FabZ is the 3-hydroxyacyl-[acyl-carrier-protein] dehydratase of bacterial fatty acid synthesis. The binding site combined a largely nonpolar stretch of helix, strand and loop with exposed backbone groups and acidic side chains.

Target sequence: MPLTYHTLKHYLPHRYPFLLVDKIVACTPGECITGIKNVTINEEFFNGHFPDEPIMPGVLMVECMAQVSGVLGFISAGLTAEDGYLYLFAGVDKVRFKRRVIPGDQLIIRSKIVMQKQGIYKFDCTVHVEDELAVSAQIMIARQEQ

Starting minibinder, 63 residues: DERRLIFRFNDEEYEFVYRTGSLYIFKKDDKSLFVLVYPYFLLAELLDKDGNNIDSAVYYLER

Here is the predicted structure of the unmutated complex.
């Protein structure tokens, strides 16, 4: 049983349309997290752009950042979705899209807490493919009681 | 009606093509516009004919 499936399901509630991150490969609570997404030819979003020339939307890589950042937020607070909290993607800043991502690429998604106040988190995030930066952004997530 | 969705970006109008979840795809000529919608903001990304990002923007929804 991969450890990452237990971690992801425990922390990522069914608030998003789909779960993009395949697994978490490293986490230092209160500090940083690393996740992986394998981009395959079978991704649903390629039906829209384009069946004959599949390129992963960069905005979905930002969604991957939000998913791993949410997991880091829960782990760092010692909470899970079962504790009556959720993390809302509240904003994004400094988004830079650097290279295309295509089927066969493996995304390495890194997120680091750079500010934390009263359930508000800012993260510096990157997505790399084979050590090339694909996307970088700073994201803000707010913890809310349900 | 959803059949006539238009997104205006940089003074150009992009026509709706496809939706999956909160991702909306629009096109004008050779360019593609991806819009990812969240409760409090949306993120737009413009691609050229080769799939390279040429612009982006964040729009907060209650301002």
């Amino acid at each position: 049983m991969p450890l990452t499936y237990h971690t992801l399901k425990h922390y990522l509630p069914h608030r998003y349309p789909f779960l993009l991150v395949d697994k978490i490969v490293a986490c230092t609570p209160g500090e940083c997290i690393t996740g992986i997404k394998n981009v395959t030819i079978n991704e649903e979003f390629f039906n829209g752009h384009f069946p004959d020339e599949p390129i992963m939307p960069g905005v979905l890589m930002v969604e991957c950042m939000a998913q791993v950042s949410g997991v880091l937020g829960f782990i760092s607070a010692g909470l899970t979705a079962e504790d009556g909290y959720l993390y809302l993607f509240a904003g994004v800043d400094k988004v830079r899209f650097k290279r295309r991502v295509i089927p066969g690429d493996q995304l390495i998604i890194r997120s680091k807490i750079v500010m934390q106040k009263q359930g508000i988190y800012k993260f510096d995030c990157t997505v790399h493919v084979e050590d090339e930066l694909a996307v970088s952004a700073q994201i803000m997530i707010a913890r809310q009681e349900q | 009606d959803e059949r006539r969705l238009i997104f205006r970006f940089n003074d150009e109008e992009y026509e709706f093509v496809y939706r999956t979840g909160s991702l909306y795809i629009f096109k004008k000529d050779d360019k593609s516009l991806f819009v990812l919608v969240y409760p409090y903001f949306l993120l737009a990304e413009l691609l050229d004919k080769d799939g390279n990002n040429i612009d982006s923007a964040v729009y907060y929804l209650e301002r």

The binder laid its strands across this site, from target Glu44, past Val59 and Glu63, to Phe89 and Phe97. All structures and binding outcomes here were computed, with no affinity measurements behind them.

## Round 1: positions 41 and 58

Binder phenylalanine 41 was changed to aspartate, and valine 58 to histidine. Phe41 had covered target Phe89 through Val92, and Val58 had touched Val92. Predicted binding was reduced. Both new residues hydrogen-bonded to the target backbone, but binder Tyr60 lost its hold on that strand. Polar bonds probably compensated poorly for the lost nonpolar cover, though neither swap was tried alone.

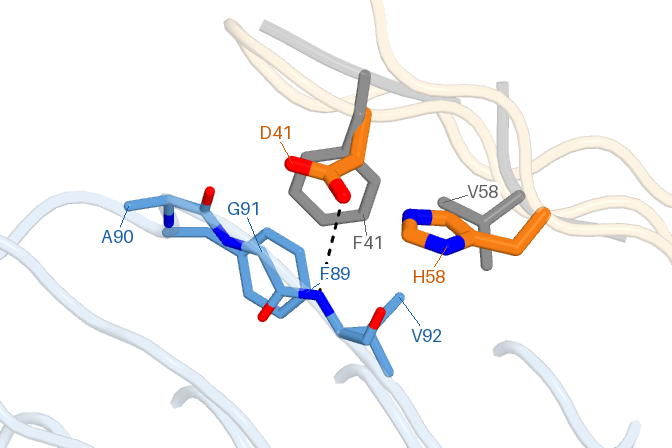
Phe41 to aspartate and Val58 to histidine beside target Phe89 through Val92, with old side chains gray, new ones orange and target residues blue. Each close-up shows one of several predicted models, with close polar atoms joined by dashes; some don't hold up in repeat predictions, and the text doesn't count them.

## Round 2: position 45

Binder glutamate 45, which hydrogen-bonded to the backbone of target Gly58 and Val59, was swapped to glutamine. Predicted binding was essentially unchanged, so the starting design remained the reference, the best so far. Glutamine kept both bonds, suggesting that they mattered more than the charge.

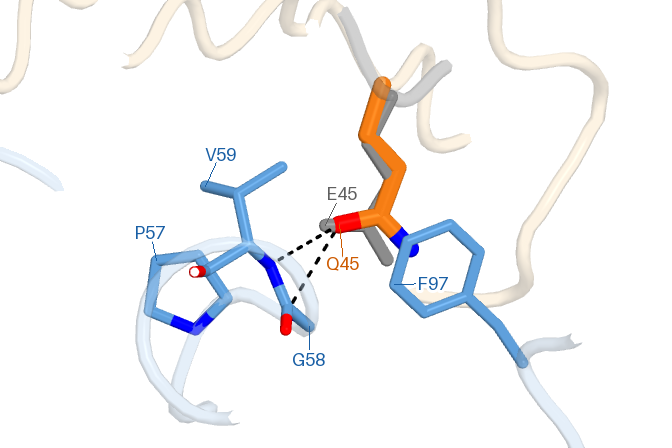
Glu45 to glutamine near target Gly58, Val59 and Phe97.

## Round 3: positions 45 and 58

This round changed glutamate 45 to proline and valine 58 to alanine, at the contacts with the target's Gly58–Val59 backbone and Val92, respectively. Predicted binding was far weaker, and the binder could not be placed reliably. Proline cannot make glutamate's hydrogen bonds and tends to disrupt strands, although the smaller alanine may also have contributed.

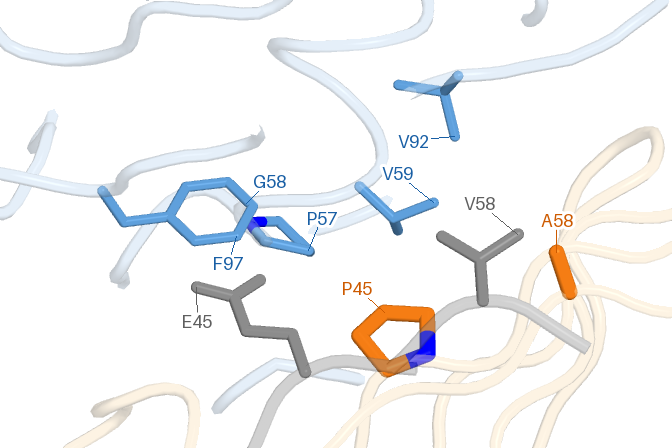
Glu45 to proline and Val58 to alanine, with target Gly58, Val59 and Val92.

## Round 4: positions 23 and 45

Leucine 23, resting on target Leu60, went to methionine, while the backbone-binding glutamate 45 went to phenylalanine. The pair was predicted to weaken binding greatly and yielded no trustworthy complex. A bulky ring plausibly left the target's backbone groups without a partner, but the swaps were not separated.

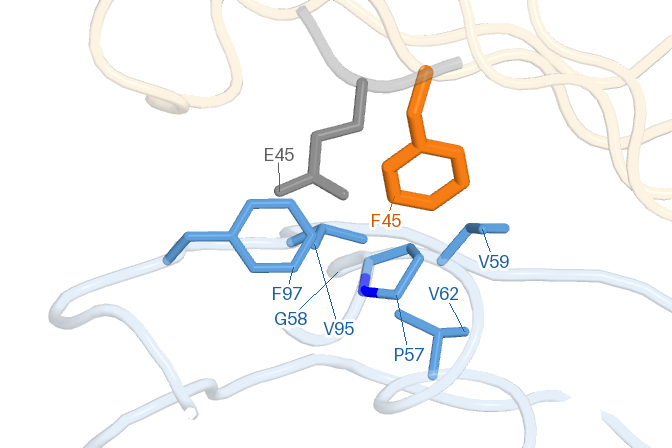
Glu45 to phenylalanine, with target Gly58, Val59, Val62 and Phe97.

## Round 5: positions 34 and 45

Phenylalanine 34, which lay against target His49 and Pro57, was changed to leucine, and glutamate 45, beside target Gly58 and Val59, to methionine. Predicted binding was sharply reduced. No dependable contacts could be read, but methionine's lack of strong hydrogen-bond acceptors was a likely factor.

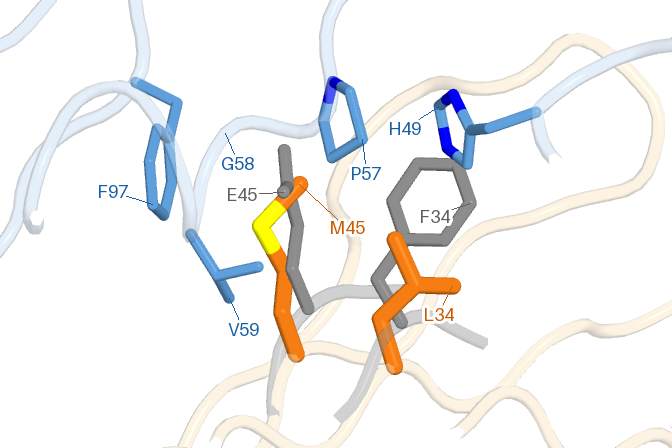
Glu45 to methionine and Phe34 to leucine, with target His49, Pro57, Gly58 and Val59.

## Round 6: positions 50 and 53

In a binder loop, aspartate 50 went to tyrosine and asparagine 53 to histidine. The backbone of Asp50 had bonded to target Arg100, and Asn53 had touched target Phe97. Predicted binding improved, and this design became the reference.

Both contacts persisted. Elsewhere, binder Tyr18 gained a hydrogen bond to target Asn47, and binder Ser22 and Leu23 reached target Phe18, while some other packing lapsed. The binder may have settled differently, but the contacts gave no clear explanation or credit to either swap.

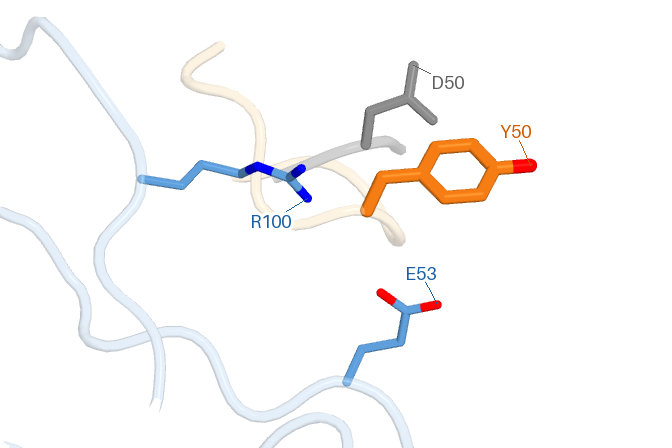
Asp50 to tyrosine near target Glu53 and Arg100.

## Round 7: position 39

Proline 39, a loop residue with no lasting target contact, was swapped to lysine. This left predicted binding about the same. Lysine only grazed target Leu88 and Gln144, probably too lightly to matter, and was not kept.

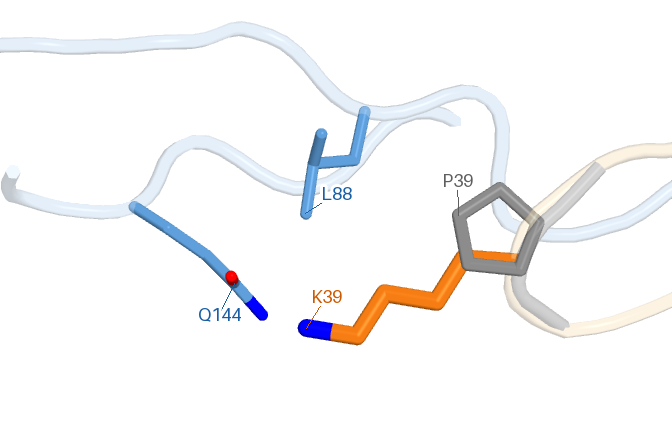
Pro39 to lysine near target Leu88 and Gln144.

## Round 8: position 21

Loop glycine 21, just within reach of target Phe18, was changed to leucine. Predicted binding was weaker. Leucine settled against target Pro17 and Phe18, yet nearby binder Tyr18 and Ser22 lost contacts. The loop may have needed glycine's small size or backbone freedom.

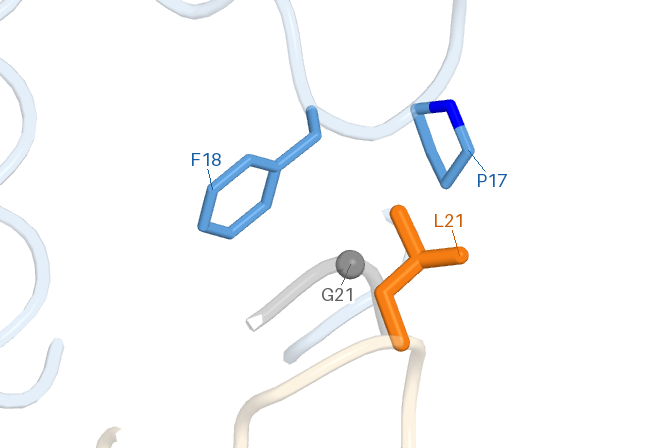
Gly21 to leucine beside target Pro17 and Phe18.

## Round 9: position 47

Leucine 47, a strand residue that brushed target Pro57, went to glutamine. The swap was predicted to weaken binding. Glutamine skimmed target His49 and Ile55 through Gly58 without hydrogen bonding, so its amide may have lost water and gained little in return.

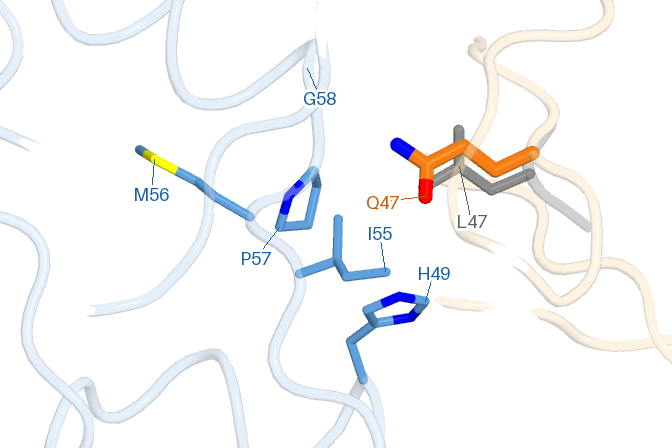
Leu47 to glutamine near target His49 and Ile55 through Gly58.

## Round 10: position 18

Binder tyrosine 18, hydrogen-bonded to target Glu44 and Asn47, was changed to phenylalanine. Predicted binding held steady, and the reference kept tyrosine. The ring still met both residues, although its bonds vanished, as did that from binder Thr20 to target Glu44. The hydroxyl therefore seemed dispensable.

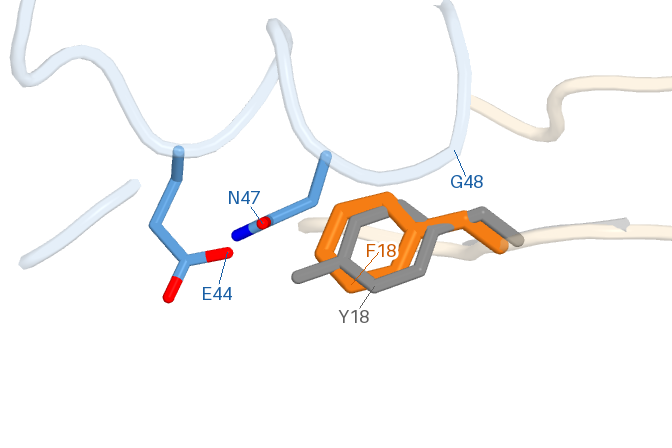
Tyr18 to phenylalanine beside target Glu44, Asn47 and Gly48.

## Round 11: positions 38 and 52

Tyrosine 38 went to phenylalanine and asparagine 52 to glutamine. Tyr38 had bonded to target Glu63 and leaned on Phe89, while Asn52 had scarcely reached target Arg100. The result was weaker predicted binding. Gln52 lay against Arg100 and Phe38 still met Phe89, but the Glu63 bond disappeared. Depriving that carboxylate of a partner was a plausible cause, though not an isolated one.

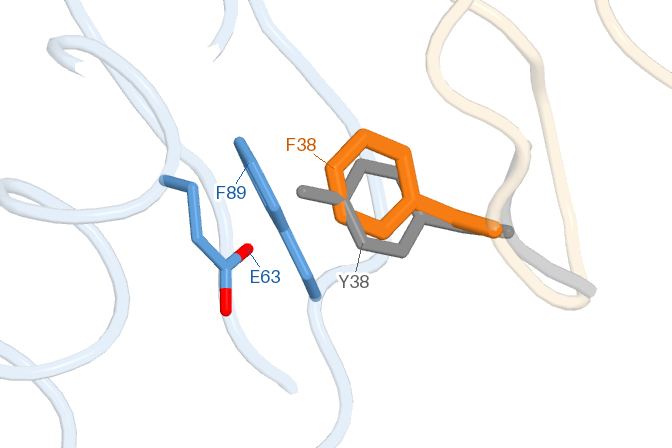
Tyr38 to phenylalanine beside target Glu63 and Phe89.

## Round 12: position 48

Loop aspartate 48, in faint contact with target Phe50, was lengthened to glutamate. Predicted binding was greatly reduced, with no convincing bound arrangement. The contacts did not explain this; perhaps aspartate had supported the loop's own shape.

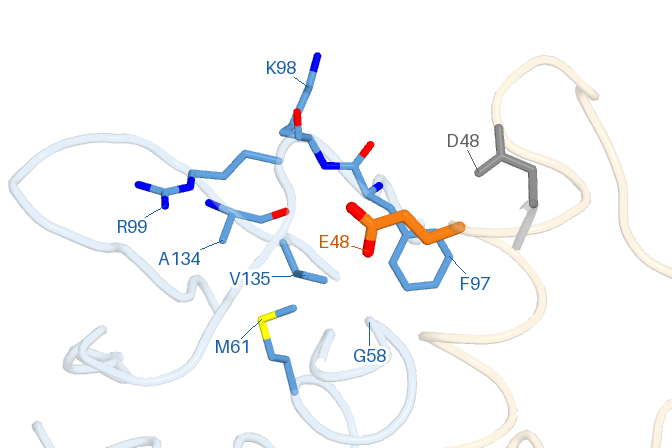
Asp48 to glutamate, overlaid on the reference pose, with target Gly58, Met61 and Phe97 through Arg99.

## Round 13: position 34

Phenylalanine 34 to leucine was now tried alone, at the contact with target His49 and Pro57. Predicted binding was reduced. Leucine touched both residues but presumably fitted them less well than a flat ring. The loss was milder than in round 5, which implicated the Glu45 swap there, although the reference had since changed.

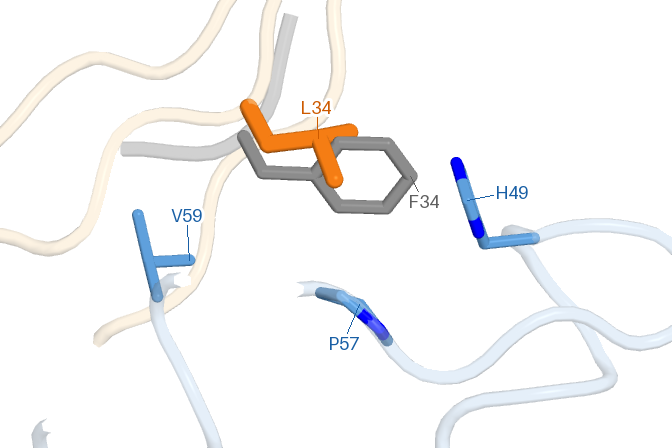
Phe34 to leucine near target His49, Pro57 and Val59.

## Round 14: position 56

Serine 56, on a strand lightly touching target Phe97, was swapped to tyrosine. There was no appreciable change in predicted binding, and serine stayed. The ring reached target Val95 and Phe97, so added contact did not by itself bring a benefit.

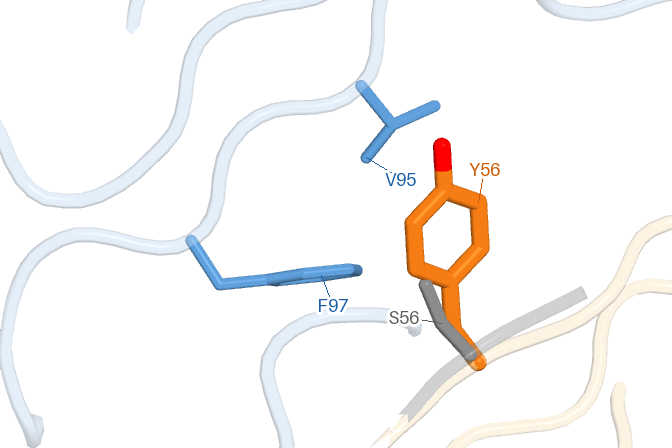
Ser56 to tyrosine beside target Val95 and Phe97.

## Round 15: position 43

Leucine 43, nestled against Val59 and Val62 of a target helix, went to tyrosine. Predicted binding weakened. Tyrosine additionally reached target Val92 and Val95, but binder Tyr18 and Thr20 lost contacts across the interface. The larger, more polar side chain may have shifted the binder.

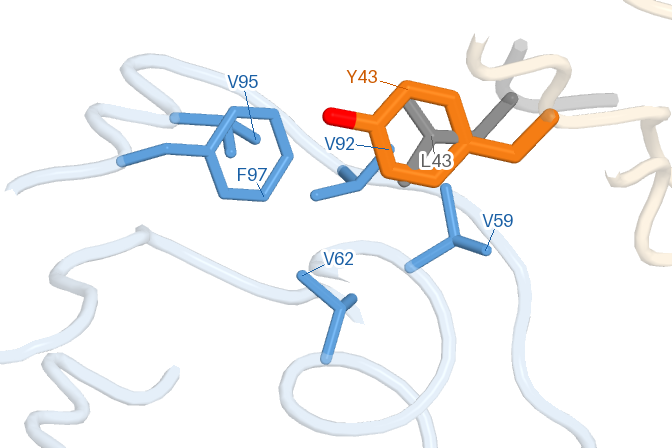
Leu43 to tyrosine among target Val59, Val62, Val92 and Val95.

## Round 16: positions 36 and 60

Leucine 36, which touched target Val59, went to methionine, and tyrosine 60, which met target Gly91 and bonded to Val92's backbone, went to lysine. Predicted binding was roughly unchanged, and neither swap was retained. Met36 added target Leu60 and Glu63 to its contacts, whereas Lys60 held none consistently. A gain may have offset a loss, or both may have mattered little.

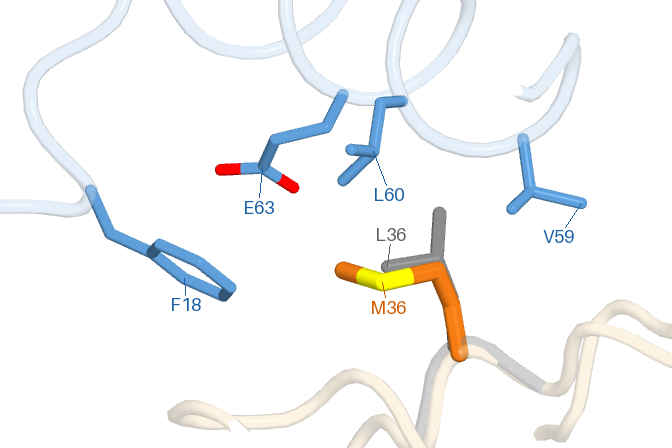
Leu36 to methionine near target Val59, Leu60 and Glu63.

## Round 17: position 38

Tyrosine 38, still bonded to target Glu63 and resting on Phe89, was changed to lysine. This was predicted to strengthen binding and was carried forward. Lysine formed a salt bridge with Glu63 while keeping the Phe89 contact. Together with round 11, this suggested that the position favored a partner for the carboxylate, especially a positive one.

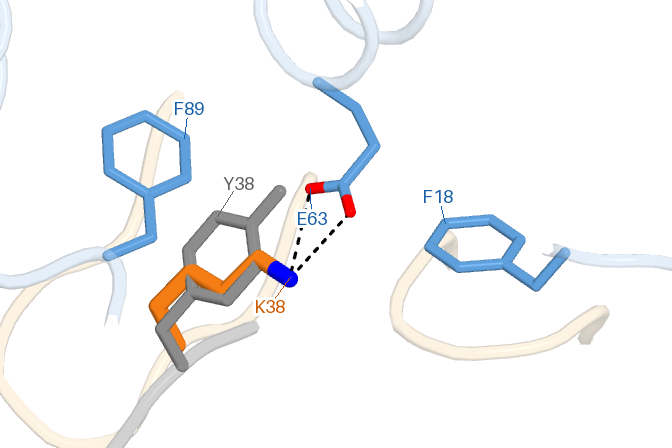
Tyr38 to lysine beside target Glu63 and Phe89.

## What the predictions favored

The best design came from round 17 and combined aspartate 50 to tyrosine, asparagine 53 to histidine and tyrosine 38 to lysine. Its predicted binding was far stronger than the starting design's, with a confidently modelled interface.

Final sequence: DERRLIFRFNDEEYEFVYRTGSLYIFKKDDKSLFVLVKPYFLLAELLDKYGNHIDSAVYYLER

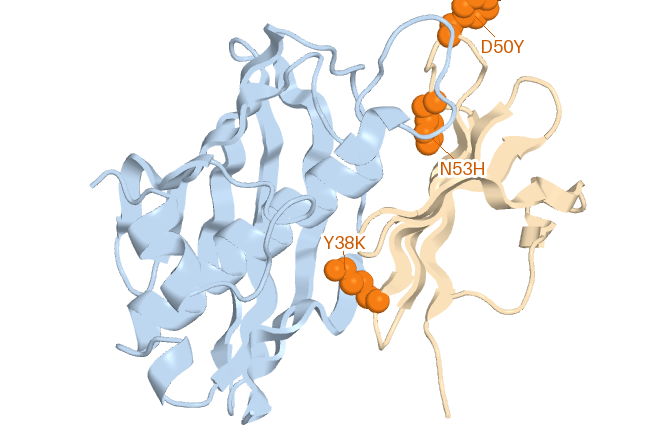
The final complex, with the target pale blue, the binder pale orange and side chains changed from the start as orange spheres.

The predictions favored a binder sheet with two polar anchors: a hydrogen-bond acceptor at position 45, glutamate or glutamine, for the target's Gly58–Val59 backbone, and lysine at 38 for target Glu63. Around them they preferred fitted nonpolar side chains: Phe34 at target Pro57, Leu43 at target Val59 and Val62, and Phe41 with Val58 along the target's Phe89–Val92 strand. Binder Tyr50 and His53 were favored as a pair, while position 18 accepted either tyrosine or phenylalanine.

The same predictions argued against nonpolar replacements at binder position 45, polar ones at 47 or at 41 and 58 together, extra bulk at 21 or 43, and lengthening Asp48, despite its slight contact with the target.